Engineer: The target is a RidA family protein from Pseudomonadota.

Target sequence: MFEGYRAAFETYGFSPAVKSGGFLFISGQVGARPDGSAPDNVADQTEWALKRVAELLRIAGLDLSDLVDVTSYHVDIENTLADFMEVKQRFIKSPFPAWSIIGISGLSLPELKVEIRAVAKLRD

Starting minibinder sequence: GIQVIQALSNEEAEKIAKALEKNPDDPDALKELKKYFPELDENSEIPVTKDEDGYYSIYVIINRD

The two are predicted to dock like this:
């Protein structure tokens, strides 16, 4: 039986997002479907991760244009970055947030290739 | 102040979400949701969403301060 977000953050001890100090801090969103499975390609994983970021923004009354600082983490970056960038350009439009792109050895599950952590500015 | 956004995205979330869509004050739905989020109070917001693939998420916005 699949437990969703509640079971996941109870296991790891984090909140999906936190509003504080005029900002929304969005915990790293991975490229998994809601059932916990991961697509076998980076493009689909990227789309899921960005849709989750966008959903948390929407819940906070924001959208992707409110992003100010983003870090993305990439397993096997030499072979995955191009597909990630093709999807990113469909979601993230000018003017762009600050962004760091970081290669890593692994994520919380071996099939995961991308994780996106973000900060947005709350609207007045 | 600090607000925390929590989420429930499981098969129980779909049942609760549909009940709250029909009646936002559905007492059985709210009682079930409170089992997952005992910290809910009168000031808590409970956005409900359905994504493109039919998965439901229930969000709660909780004050910590």
């Amino acid at each position: 039986m699949f437990e969703g977000y509640r079971a996941a953050f109870e296991t790891y001890g984090f909140s999906p997002a936190v509003k504080s100090g005029g900002f929304l801090f969005i915990s790293g969103q991975v490229g998994a479907r809601p059932d916990g499975s991961a697509p076998d390609n980076v493009a689909d994983q990227t789309e899921w991760a960005l849709k989750r970021v966008a959903e948390l923004l929407r819940i906070a009354g924001l959208d992707l244009s409110d992003l100010v600082d983003v870090t993305s983490y990439h397993v096997d970056i030499e072979n995955t970055l191009a597909d990630f960038m093709e999807v990113k350009q469909r979601f993230i439009k000018s003017p762009f947030p600050a962004w760091s792109i970081i290669g890593i050895s692994g994520l919380s599950l071996p099939e995961l290739k991308v994780e996106i952590r973000a900060v947005a500015k709350l609207r007045d | 102040g600090i607000q925390v956004i929590q989420a429930l995205s499981n098969e129980e979330a779909e049942k609760i979400a549909k009940a709250l869509e029909k009646n936002p004050d559905d007492p059985d739905a709210l009682k079930e949701l409170k089992k997952y989020f005992p910290e809910l109070d009168e000031n808590s917001e409970i956005p409900v969403t359905k994504d493109e693939d039919g998965y439901y998420s229930i969000y709660v916005i909780i004050n910590r301060d």

Analyst: Every structure and every effect on binding here is a computational prediction, not a measurement.

Engineer: True or false: the binder with Ile2 to Thr and Ala7 to Val would outperform the starting design.

Analyst: True, it is predicted to bind better. Ile2 only grazes the target, whereas Thr2 hydrogen-bonds to target Ser20. The larger Val7 keeps alanine's contact with target Tyr5 and also reaches Pro16. Either mutation could be responsible, and both enter the working design.

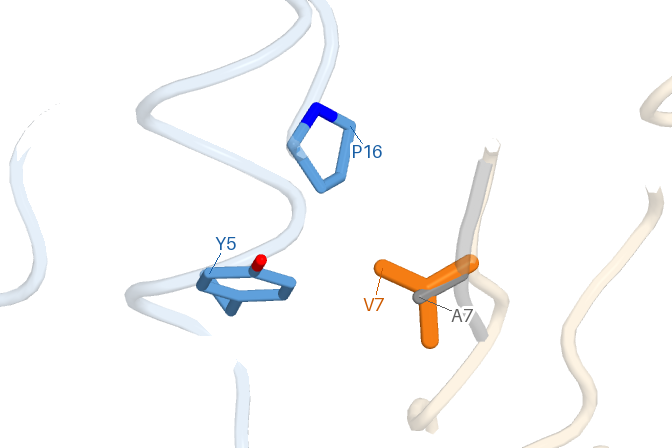
Ala7 to Val beside target Tyr5 and Pro16, with the old side chain gray, the new one orange and target residues blue. Only one of the repeated predictions is pictured each time, with dashes for its possible hydrogen bonds; the text goes by what most predictions agree on, which may be fewer bonds.

Engineer: With Gln3 to Ile and Asn10 to Ile, does it bind more tightly than the working design?

Analyst: No, predicted binding is far weaker, so both are dropped. Gln3 hydrogen-bonds to target Lys19 through backbone and side chain, while Asn10 has no stable contact. Losing the polar side chain at position 3 may hurt, but there is no reliable pose to inspect.

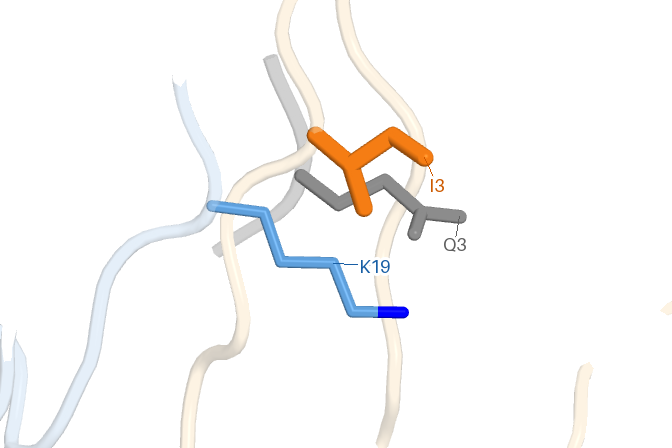
Gln3 to Ile beside target Lys19.

Engineer: How would you characterise Gln6 to His?

Analyst: Predicted binding is about unchanged. Glutamine's hydrogen bond to target Ser15 gives way to histidine packing against target Arg6 and Phe9. The binder also shifts, and its gains and losses elsewhere may cancel. Gln6 stays.

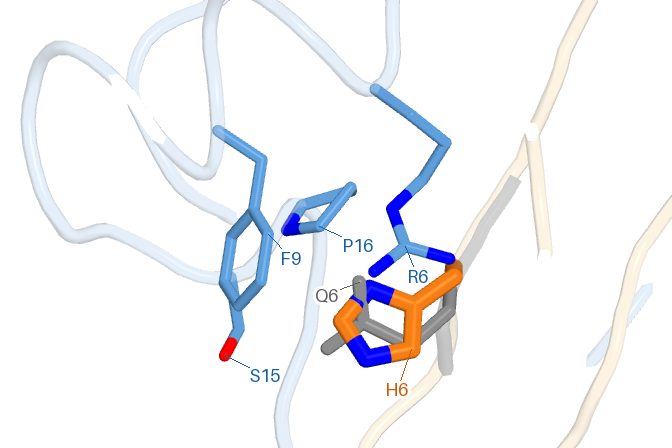
Gln6 to His among target Arg6, Phe9, Ser15 and Pro16.

Engineer: Does Asn10 to Gly strengthen the binder's hold?

Analyst: No, modelled binding stays roughly level. This loop asparagine has no lasting partner, and glycine merely brushes target Pro34, so Asn10 remains.

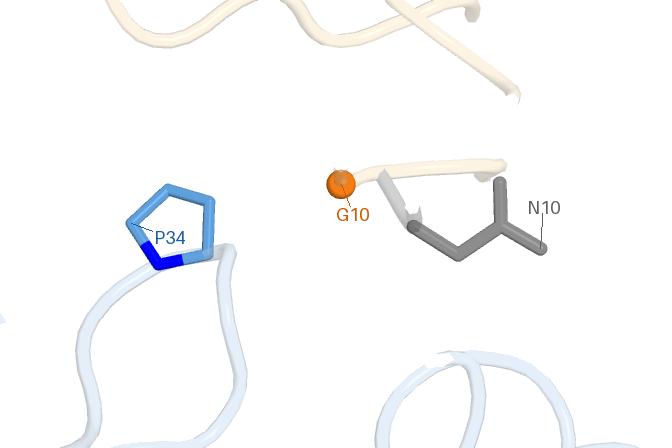
Asn10 to Gly near target Pro34, with the old binder overlaid on the new pose.

Engineer: True or false: Pro47 to Thr would outperform the working design.

Analyst: True, predicted binding improves, and Thr47 is kept. Both residues rest against target Ile59, and the binder actually loses its side-chain hydrogen bond to target Lys19 and its contact with Tyr5. The contacts don't explain the gain. Threonine may simply suit the second strand better than proline, which lacks a backbone hydrogen-bond donor.

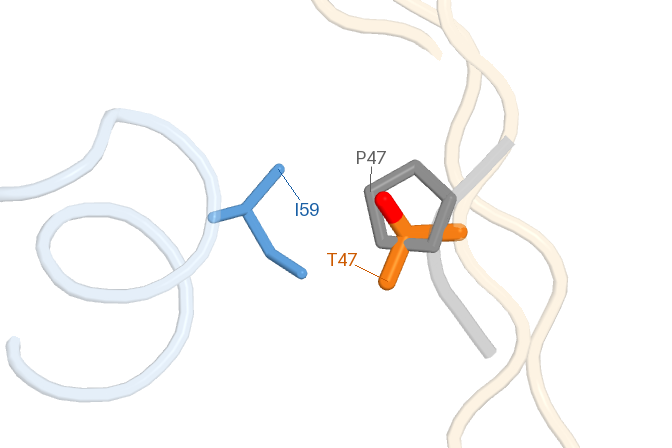
Pro47 to Thr beside target Ile59.

Engineer: Does the Asn43 to Asp design bind more tightly?

Analyst: No, computed binding is essentially unchanged. Neither residue engages the target consistently from this loop, so the new charge seems to have no partner. Asn43 stays.

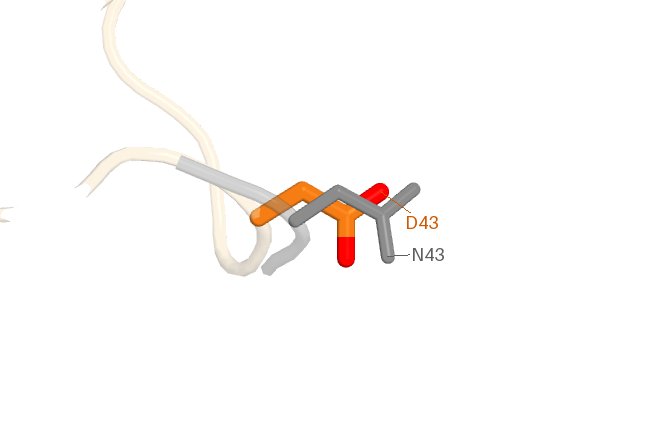
Asn43 to Asp, with no target residue close enough to draw.

Engineer: Characterise the outcome of Gln3 to Glu.

Analyst: Little change in predicted binding. Glutamate keeps the backbone pairing and packing with target Lys19 and adds a salt bridge to it. The cost of drawing two charges out of water may offset their attraction. Gln3 is retained.

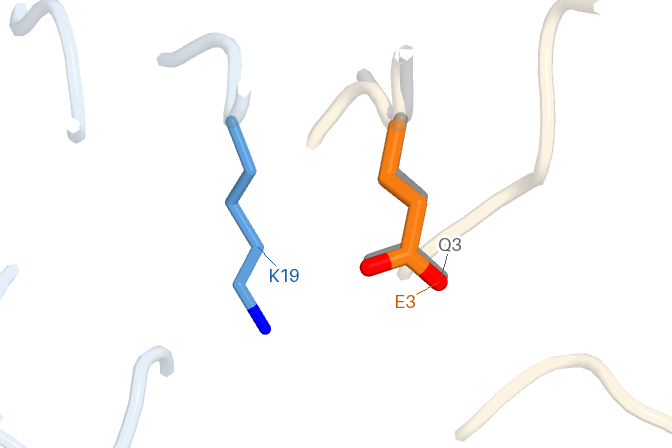
Gln3 to Glu beside target Lys19.

Engineer: Do Gln3 to Val and Ile5 to Phe strengthen the hold?

Analyst: No, predicted binding gets much weaker, and neither is kept. Gln3 and Ile5 pair the binder's first strand with the backbone of target Lys19 and Ala17, and Ile5 nestles against Ala17 and Ile59. Phenylalanine may be too bulky, and valine lacks glutamine's polar tip, but without a trustworthy pose these remain guesses.

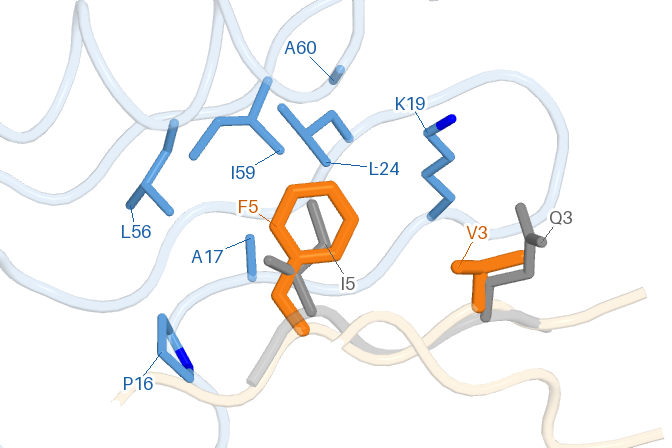
Ile5 to Phe and Gln3 to Val among target residues including Ala17, Lys19 and Ile59.

Engineer: True or false: Tyr59 to Trp with Ile61 to Tyr would outperform the working design.

Analyst: False, it is predicted to underperform, so both are discarded. Trp59 still lies against target Leu56 and Ile59 but loses tyrosine's hydrogen bond to Glu55. Tyr61 bonds to the backbone of target Ile59, which Ile61 only skims. However, binder Thr47 leaves that same isoleucine, and binder Glu52 loses its salt bridge to target Lys51. The larger rings may unsettle the fit.

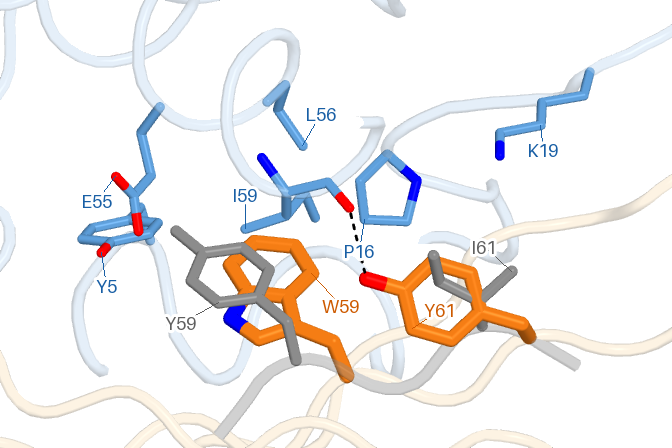
Tyr59 to Trp and Ile61 to Tyr near target residues including Glu55, Leu56 and Ile59.

Engineer: Is binding tighter with Gln3 to Glu and Glu11 to Ala together?

Analyst: No, it is predicted to be much the same. Glu3 again adds a salt bridge to target Lys19, while position 11 has no persistent contact before or after. Neither is adopted.

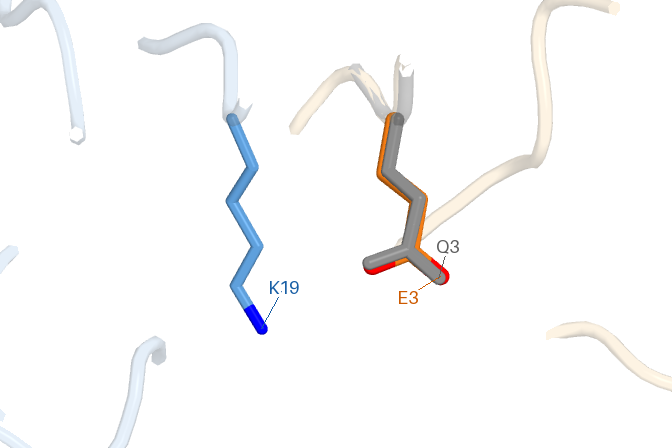
Gln3 to Glu next to target Lys19.

Engineer: How would you characterise Glu11 to Ala alone?

Analyst: Essentially unchanged binding in the model. Neither side chain settles against the target, which suggests this loop charge matters little. Glu11 stays.

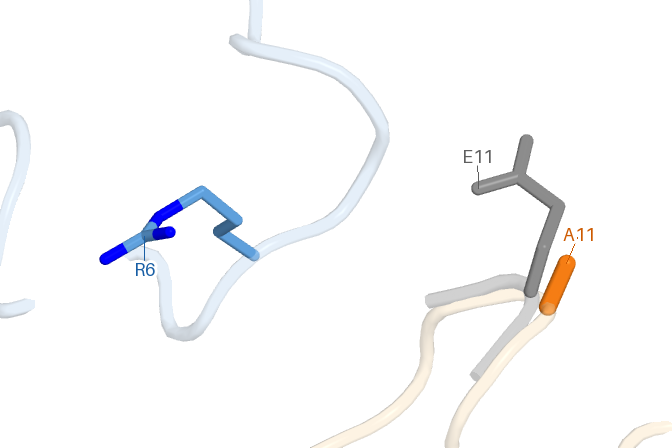
Glu11 to Ala with target Arg6.

Engineer: Do Gly1 to Ser and Ser9 to Glu strengthen the hold?

Analyst: Yes, predicted binding strengthens, and both join the working design. Ser9 scarcely reaches target Arg6, whereas the longer, negative Glu9 lies against target Pro34 and forms a salt bridge with Arg52. Elsewhere, binder Gln3 regains its side-chain bond to target Lys19, and binder Tyr55 bonds to target Asp35. Position 1 remains peripheral, so Glu9 looks the likelier contributor, though it isn't isolated.

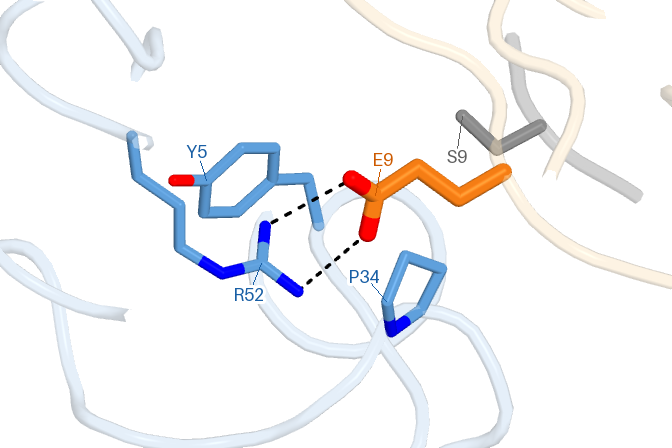
Ser9 to Glu among target Tyr5, Pro34 and Arg52.

Engineer: True or false: Thr2 to Ser with Ile5 to Thr would outperform the working design.

Analyst: False, it is expected to bind far worse, and both are rejected. Ser2 still touches target Ser20 but loses the hydrogen bond. Thr5 keeps the backbone pairing with target Ala17 but no longer reaches Ile59. A smaller, polar residue probably suits that hydrophobic patch poorly, although either loss could matter.

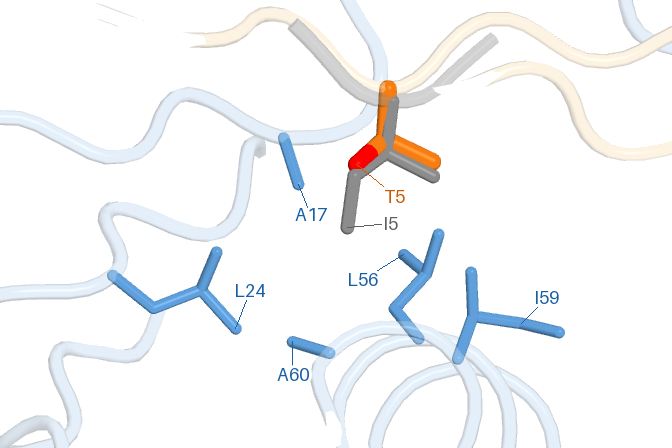
Ile5 to Thr among target Ala17, Leu24, Leu56, Ile59 and Ala60.

Engineer: Does the design with Ser1 to His and Tyr59 to Lys bind more tightly?

Analyst: No, computed binding is far weaker, so neither carries forward. Ser1 sits at the fringe, but Tyr59 covers Glu55, Leu56 and Ile59 on a target helix. Swapping its ring for a flexible, charged chain may spoil that packing, though no dependable pose emerges to show it.

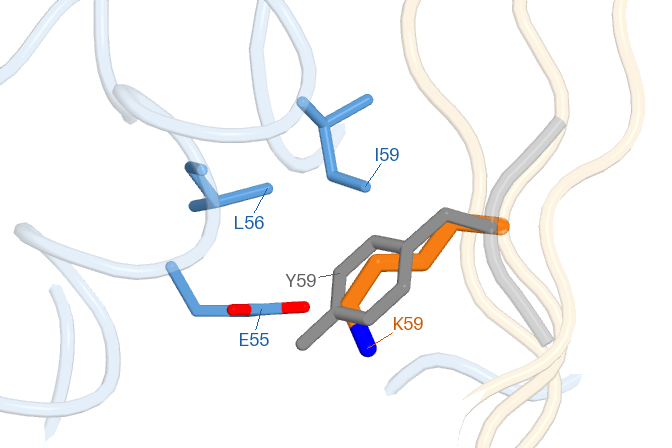
Tyr59 to Lys beside target Glu55, Leu56 and Ile59.

Engineer: Characterise the outcome of Ser1 to Gly with Gln6 to Gly.

Analyst: Impaired binding is predicted, so the working design stands. Position 1 makes only glancing contact either way. Gly6 gives up glutamine's hydrogen bond to target Ser15 and its packing against Phe9, and may also loosen the strand. That is a plausible cause, but the two mutations aren't separated.

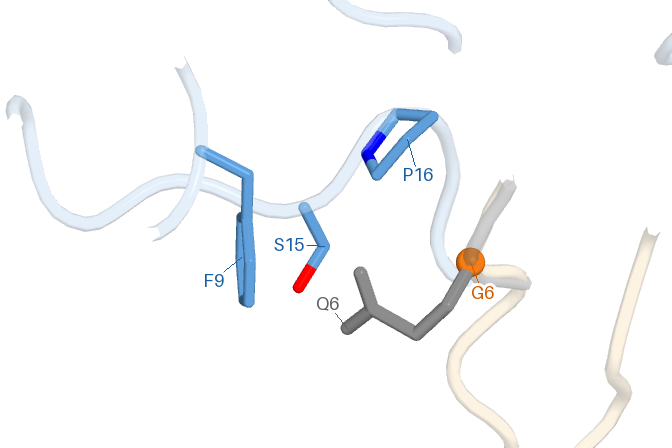
Gln6 to Gly near target Phe9, Ser15 and Pro16.

Engineer: Does Ser57 to Phe strengthen the hold?

Analyst: Yes, modelled binding is stronger, and Phe57 is kept. Serine has no regular partner, whereas the ring reaches from the third strand to target Pro34 and Trp48. Covering those nonpolar surfaces apparently outweighs a few lost contacts, including binder Tyr59 against target Glu55.

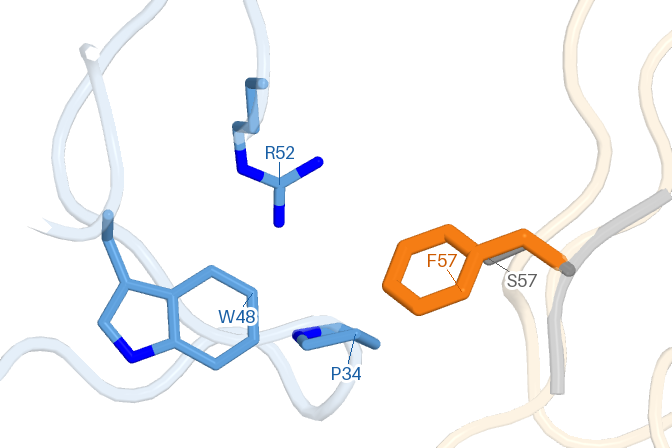
Ser57 to Phe among target Pro34, Trp48 and Arg52.

Engineer: True or false: Gln3 to Glu would outperform this working design.

Analyst: False, the two are predicted to roughly tie. A salt bridge replaces glutamine's side-chain hydrogen bond to target Lys19, and binder Thr2 loses its bond to target Ser20. The exchange appears even, so Gln3 stays.

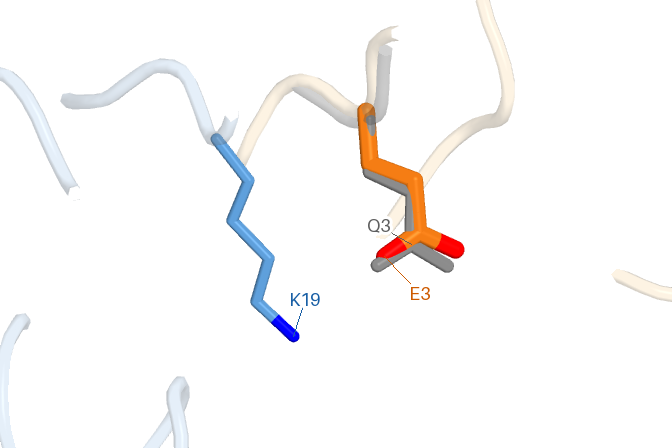
Gln3 to Glu alongside target Lys19.

Engineer: Which design is best overall?

Analyst: The one carrying Gly1 to Ser, Ile2 to Thr, Ala7 to Val, Ser9 to Glu, Pro47 to Thr and Ser57 to Phe. It is predicted to bind far better than the start, with a confidently modelled interface.

Final sequence: STQVIQVLENEEAEKIAKALEKNPDDPDALKELKKYFPELDENSEITVTKDEDGYYFIYVIINRD

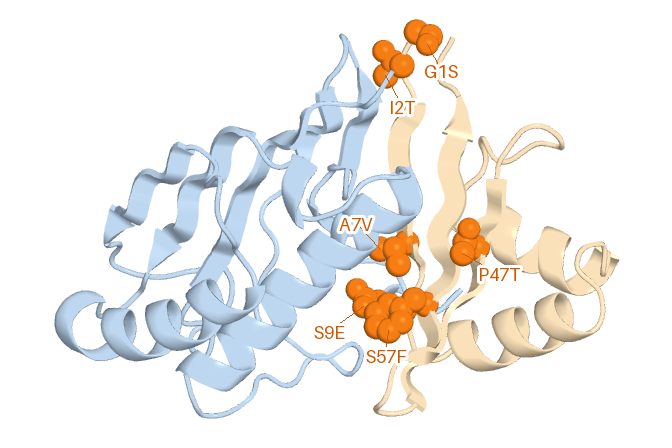
The whole final complex, with the target pale blue, the binder pale orange and side chains that differ from the start as orange spheres.

Engineer: What does this target want from a binder?

Analyst: The predictions favor a strand whose positions 3 and 5 pair with the backbone of target Lys19 and Ala17. They support glutamine or glutamate at 3, hydrophobic isoleucine at 5, and glutamine or histidine at 6. Binder Thr2 and Val7, which improve the design as a pair, meet target Ser20 and Pro16.

They also favor threonine over proline at binder position 47, tyrosine at 59 against target Leu56 and Ile59, and an aromatic ring at 57 over target Pro34 and Trp48. An acidic residue at 9, facing target Arg52, probably helps.

Judging from paired mutations, they disfavor branched nonpolar residues at binder position 3, bulky or polar ones at 5, glycine at 6, lysine at 59, and enlarging 59 and 61 together. Single mutations at loop positions 10, 11 and 43 bring no predicted gain.